# Shaping a helical minibinder against a Reichenbachiella receiver domain

Let's begin with an isoleucine. It sits on a helix of our target, a response regulator receiver domain-containing protein from Reichenbachiella, in a hydrophobic patch bordered by acidic residues.

Here is the target: MKYSCVCIDDDKMFNEILEQYIKRVDFLEFGGAFSNPIEGVMAIDKLKPDILFLDVDMPEISGFTTIDALEHRPIIIMVSSHYEHERELIKAGAAKFVMKPIASPDHLSQIVKEVLAEQEV

And here is our starting minibinder, 64 residues long: DYANFSPKKRELLDNYAMALGVYNRVLKKYLANPGSELEKLYEQALATFKKAQEEYMERFKKEP

This is the structural model for those sequences.
Amino acid sequence: MKYSCVCIDDDKMFNEILEQYIKRVDFLEFGGAFSNPIEGVMAIDKLKPDILFLDVDMPEISGFTTIDALEHRPIIIMVSSHYEHERELIKAGAAKFVMKPIASPDHLSQIVKEVLAEQEV
Amino acid sequence: DYANFSPKKRELLDNYAMALGVYNRVLKKYLANPGSELEKLYEQALATFKKAQEEYMERFKKEP
């Protein structure tokens, strides 16, 4: 069984790296990466992924605002280059907050395993 | 007439329908809380919807 993943981040390099990492983790499946939040929300409505990796610090439209547009609610892992908002992110509906960068496929695997373990409780 | 639609035409129609759905959802939220961060989200939803509409209509002219 594989968990499908979508990524929304305006940083195209981060999206490419995360795609490569997702493809190397045997229990994950890459569903798409989007630099445009609305296109990302459209993809989530269509694909109904299990996991969303969502950037906090996108220009003009924050990760917080993007969550408000969701109807289908995946497990949301917020990613950011800044520490400042962890409590607010969890209150907004994120399952976990992660500092960039995600260093390796093994690091990604560990992050997701922790999140999945927390959801089962 | 889905039987007559190419895979690309179906993709564009589906994308147009999805963009409209998201636009309507965002519009409702924006009207409930005007003057918020939702204004930027609404503007992008509208732009995405119009682009998807244009792409479908151009394909429709080539492949009725």

All the structures and binding effects that follow are predicted by computation, not measured.

That isoleucine is the target's I38. The binder surrounds it with V22 from its first helix and L41, Q44, A45 and T48 from its second. Nearby, binder M18 and A19 rest on target M42, while binder R25, K29 and E37 make polar contacts. Each round edits the best design so far and is judged against it, and edits always refer to the binder.

## Round 1: R25N/L38H

R25N/L38H gives a far poorer predicted binder. Binder R25 forms salt bridges with target D45 and E71 and a hydrogen bond to the backbone of target A69, whereas binder L38 only grazes target T65 and D68. The variant cannot be placed with confidence. Asparagine is probably too short and lacks the charge to stand in for arginine, though the histidine may also contribute.

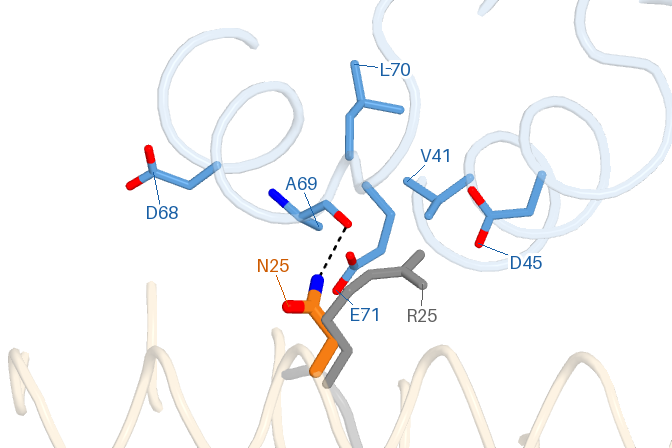
R25N, with the old side chain in gray, the new one in orange, and target V41, D45, D68, A69, L70 and E71 in blue. The close-ups each come from a single predicted structure, whose polar contacts are dashed; the text goes by what most predictions agree on, which may be fewer bonds.

## Round 2: K29H/T48N

With K29H/T48N, the design is much less likely to bind, by the model. Beforehand, binder K29 lies against target D68 and hydrogen-bonds to its backbone, and binder T48 touches target I38. Afterwards we have no reliable complex to inspect, so we cannot tell which replacement does the damage.

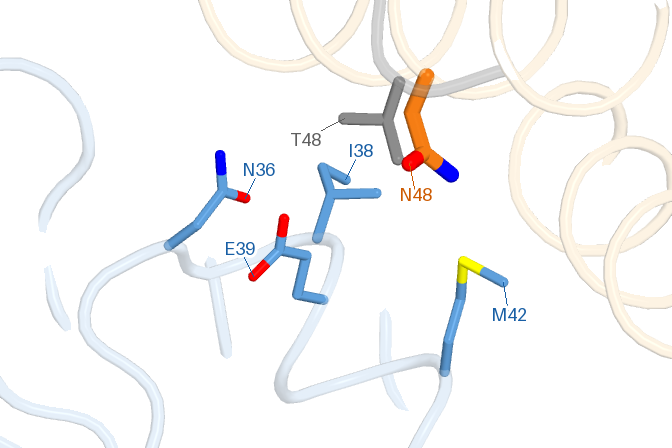
T48N beside target N36, I38, E39 and M42.

## Round 3: R25L/K40S

Next comes R25L/K40S, a far poorer predicted binder. No dependable binding arrangement emerges. Binder K40 only brushes target E60 and I61, so suspicion falls on losing the arginine: leucine offers the target's D45 and E71 neither a charge nor a hydrogen bond.

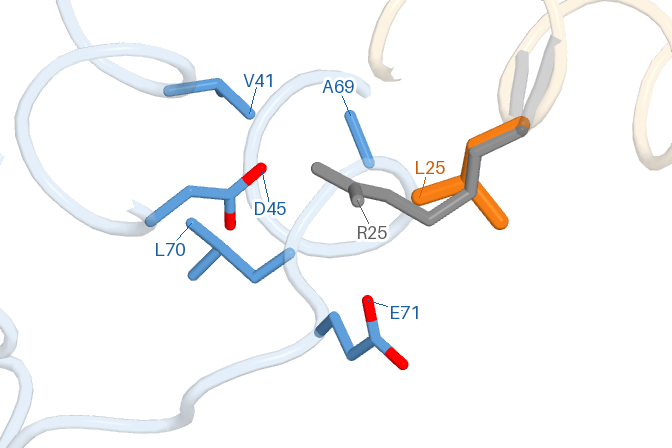
R25L, overlaid on the earlier design's pose, near target D45, A69 and E71.

## Round 4: E37D/K40Y

E37D/K40Y makes binding less likely, by the model. On the second helix, binder E37 hydrogen-bonds to target T65. Aspartate keeps the charge but is one carbon shorter and may not reach, while tyrosine adds bulk near target E60 and I61. Either could matter, and the variant's position is too uncertain to decide between them.

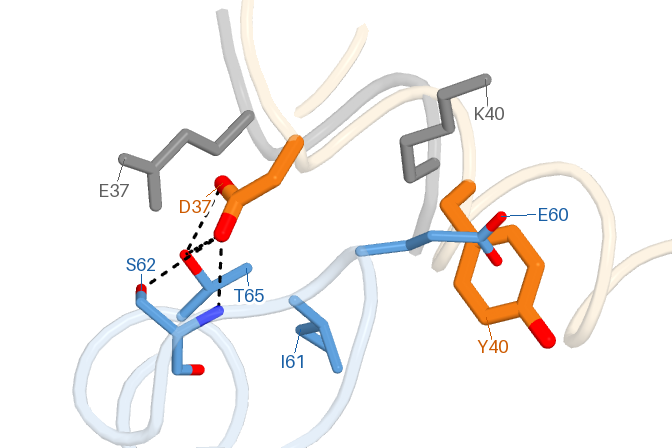
E37D and K40Y with target E60, I61, S62 and T65.

## Round 5: E39K

The single edit E39K yields a better predicted binder, and we carry it forward. This position on the binder's second helix makes no lasting contact with the target as either glutamate or lysine, so contacts don't explain the gain. One possibility is that trading a negative charge for a positive one suits this acidic site at a distance.

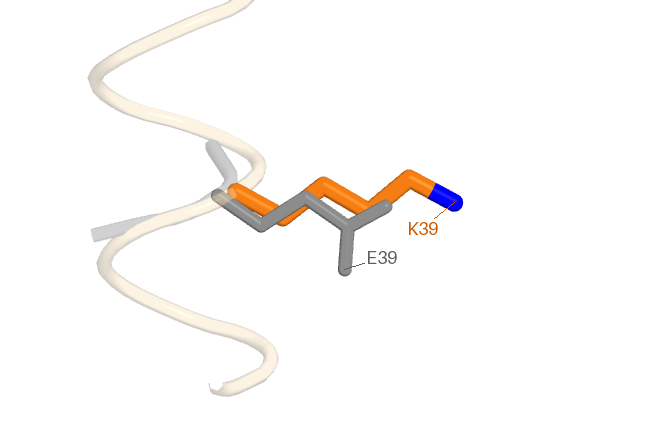
E39K, with no target residue near enough to be drawn.

## Round 6: K29R/A45L

Adding K29R/A45L leaves the design far less likely to bind, by the model, and without a trustworthy pose. Arginine preserves the charge of binder K29 beside target D68 but changes its shape. Binder A45 sits directly against target I38, where a leucine may not fit, although this pairing cannot establish that.

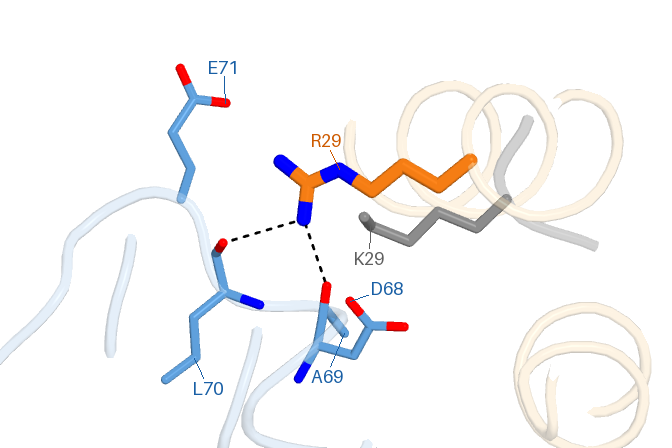
K29R next to target D68, A69, L70 and E71.

## Round 7: L38T/T48S

L38T/T48S produces a much poorer predicted binder. Binder L38 scarcely reaches target T65, and binder T48 leans on target I38. With both made smaller, the model finds no convincing complex. Such modest contacts don't account for so large a drop. Threonine favors helices less than leucine does, so the binder's second helix may itself suffer.

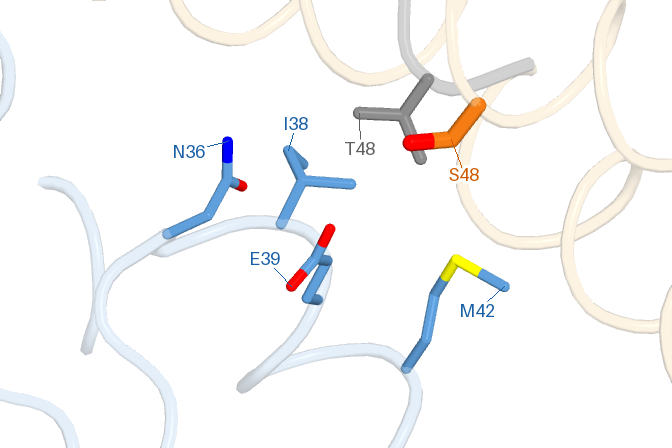
T48S near target N36, I38, E39 and M42.

## Round 8: A19I/E37I

By the model, A19I/E37I is far less likely to bind. Binder A19 lies against target M42, and binder E37 at this stage hydrogen-bonds to target S62 and T65. Isoleucine could crowd the methionine, and its side chain cannot bond to those hydroxyl groups. Both explanations remain inferences, since the variant has no reliable placement.

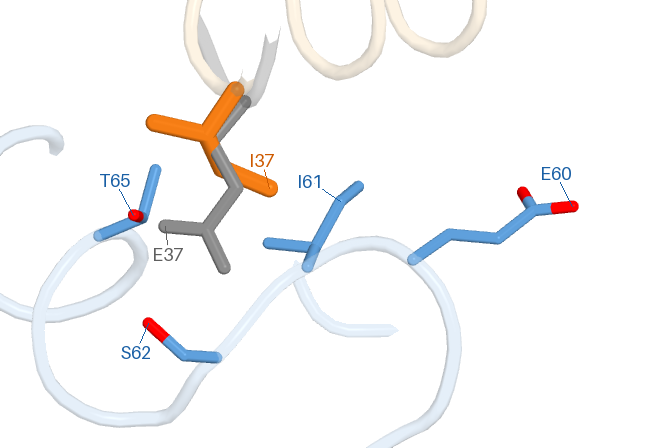
E37I, superimposed on the earlier design's pose, with target E60, I61, S62 and T65.

## Round 9: V22A/Q44S

Now take V22A/Q44S, which is a far poorer predicted binder. Binder V22 nestles among target I38, V41 and M42, and binder Q44 covers target I38 and I61. The model cannot settle on a complex after the edits. Shortening both side chains plausibly uncovers the hydrophobic patch from both helices at once.

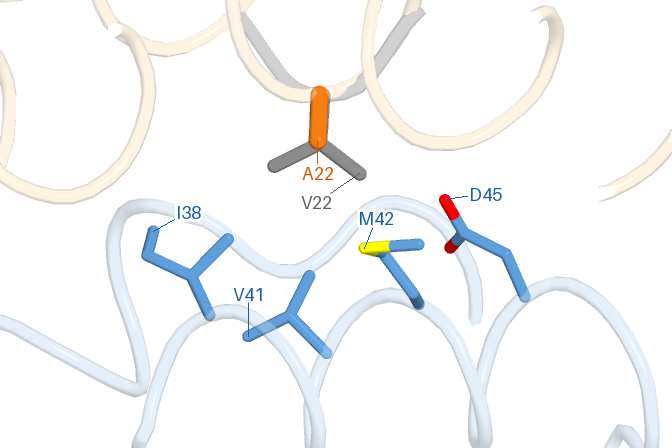
V22A, placed on the earlier design's pose, among target I38, V41, M42 and D45.

## Round 10: M18I/Q44L

M18I/Q44L is a far better predicted binder, and both edits join E39K in the best design so far. Binder I18 keeps methionine's contacts with target M42 and K46 but gives up target D45. Binder L44 retains target I38 and I61 and also reaches target N36 and P37. Replacing a polar amide with leucine on this largely nonpolar surface is an appealing explanation, but the credit belongs to the pair.

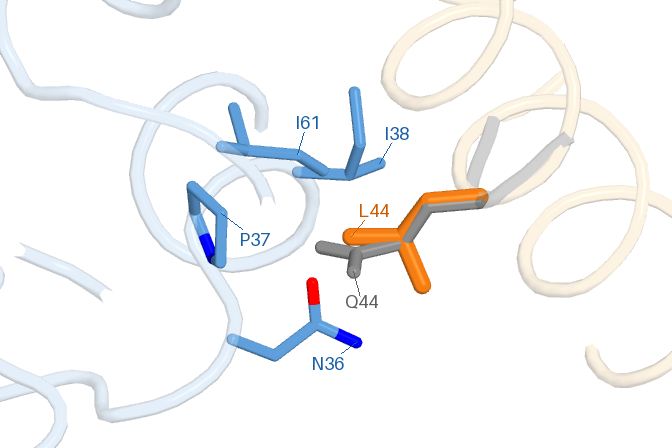
Q44L against target N36, P37, I38 and I61.

## Round 11: R25K/A45Q

With R25K/A45Q, binding becomes much less likely, by the model, and no credible pose remains. Lysine keeps the positive charge but lacks arginine's broad guanidinium group, which may be needed to engage target D45, E71 and A69 together. Alternatively, glutamine may crowd target I38, as we suspected of leucine at the same binder position.

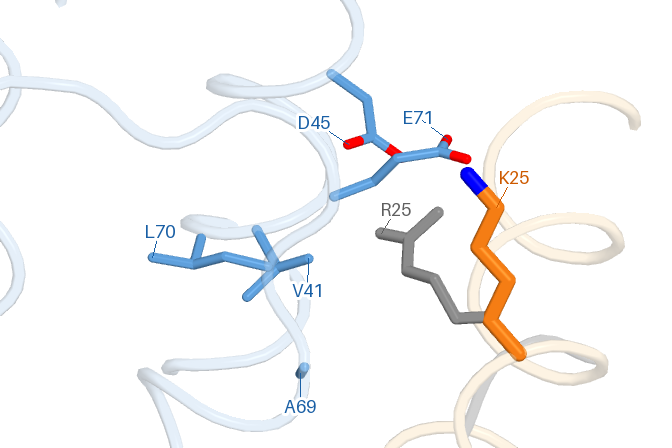
R25K, overlaid on the earlier design's pose, facing target D45, A69 and E71.

## Round 12: T48A

T48A alone is about as likely to bind, by the model, so we keep the threonine. Where threonine rests on target I38, alanine only skims target I38 and M42. Other contacts shift both ways: binder N15 gains a hydrogen bond to target K46, for instance, while binder V22 loses touch with target I38. Threonine's packing therefore looks dispensable, and its loss alone is unlikely to explain rounds 2 and 7.

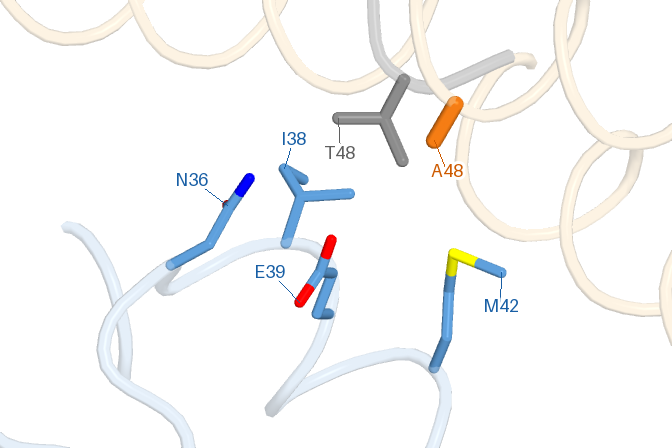
T48A alongside target N36, I38, E39 and M42.

## Round 13: D1S/K29L

D1S/K29L is more likely to bind, by the model, and both edits stay. By now binder K29 merely lies against target D68, without its earlier hydrogen bond. Leucine keeps that contact and adds target A69. The binder's first residue, in a loop, has no persistent target contact before or after. The extra packing may help, as may removing a negative charge, and we cannot separate them.

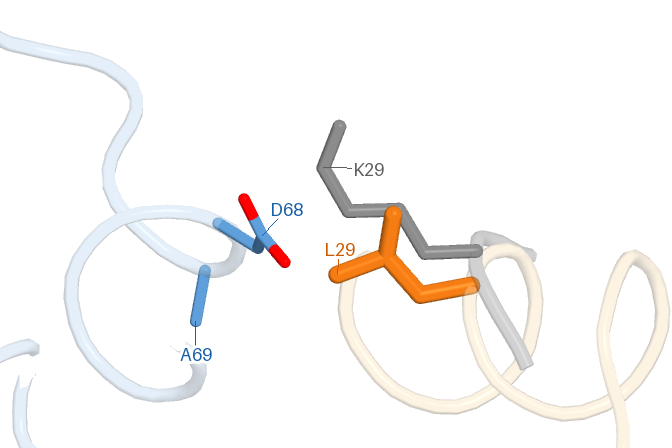
K29L beside target D68 and A69.

## Round 14: A19T/L41M

A19T/L41M gives a much poorer predicted binder. Binder T19 still meets target M42, and binder M41 keeps leucine's contacts with target I38 and I61 while adding target A69. Some contacts appear elsewhere too, but binder L44 loses target N36 and P37. Perhaps the new side chains nudge the helices out of their seat. Notice that a new contact need not mean a better fit.

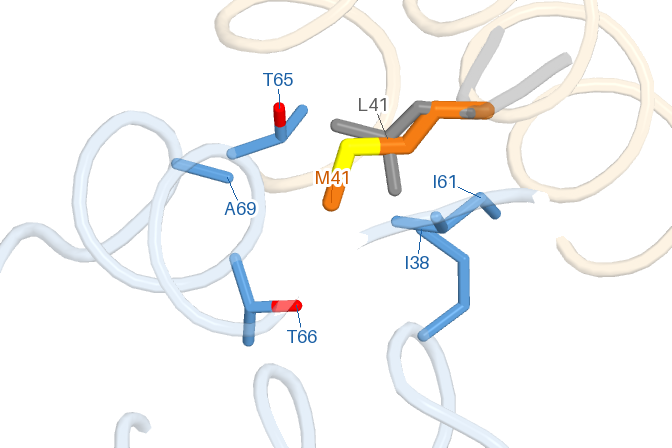
L41M among target I38, I61, T65, T66 and A69.

## Round 15: A19I/R25L

The model finds A19I/R25L far less likely to bind and cannot position it reliably. Isoleucine adds bulk where binder A19 meets target M42, and leucine cannot form arginine's salt bridges to target D45 and E71. Each edit has already fared badly with another partner, which casts suspicion on both without isolating either.

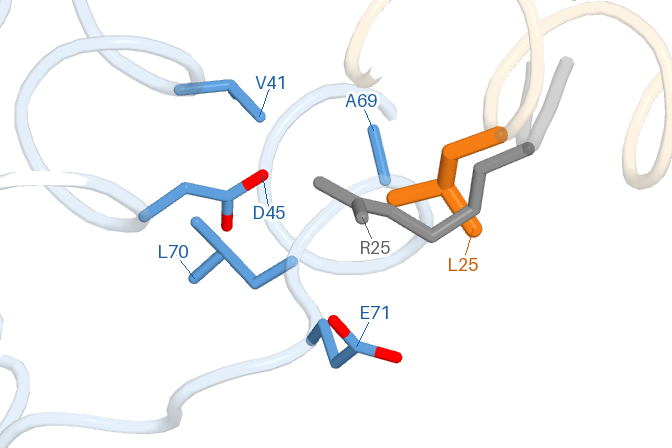
R25L, superimposed on the earlier design's pose, with target V41, D45, A69, L70 and E71.

## Round 16: V22A

On its own, V22A is a poorer predicted binder, so the valine stays. Valine fits against target I38, V41 and M42, whereas alanine makes only glancing contact with target V41, M42 and D45. Binder L44 also loses target P37. Here we can assign the loss to one edit, probably because valine's methyl groups fill space over the hydrophobic patch.

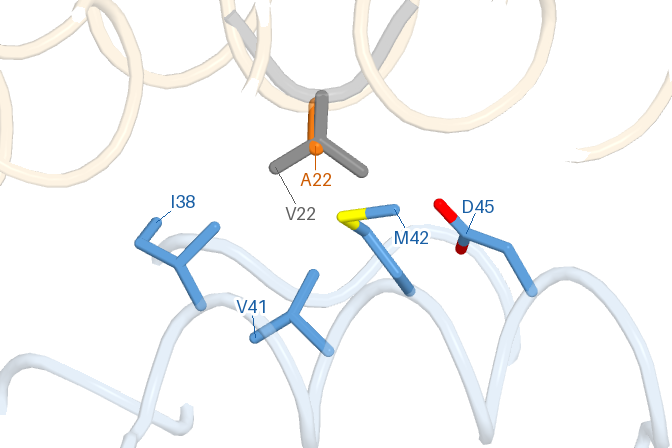
V22A near target I38, V41, M42 and D45.

## What this target wants from a binder

The best design overall comes from round 13 and carries D1S/M18I/K29L/E39K/Q44L. It is a far better predicted binder than the start, with a confidently modelled interface.

Here is its sequence: SYANFSPKKRELLDNYAIALGVYNRVLKLYLANPGSELKKLYELALATFKKAQEEYMERFKKEP

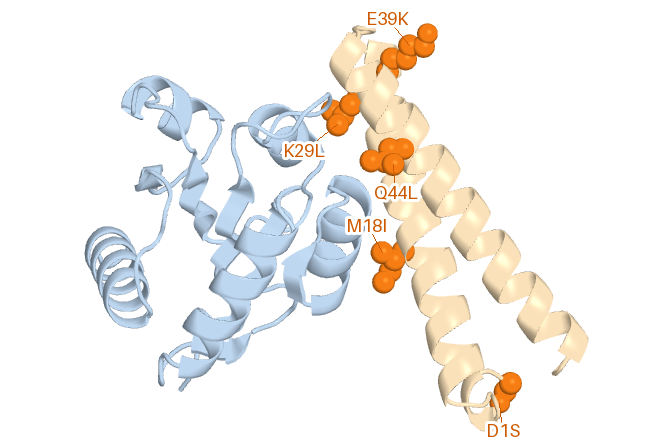
The final complex, with the target in pale blue, the binder in pale orange, and side chains that differ from the start as orange spheres.

The predictions favor a close-fitting nonpolar cover over target I38, V41, M42 and I61, supplied by binder I18, V22, L41 and L44. They favor small alanines at binder positions 19 and 45, while position 48 accepts threonine or alanine.

Around that center, they favor binder R25 bridging target D45 and E71, binder E37 reaching target S62 and T65, and binder L29 lying on target D68 and A69. Away from direct contact, lysine is preferred to glutamate at binder position 39.

As for what to avoid in the binder, the clearest evidence is against shrinking V22. Paired edits also caution against replacing R25, even with lysine, shortening E37 or making it nonpolar, swapping L41 for methionine, and enlarging A19 or A45.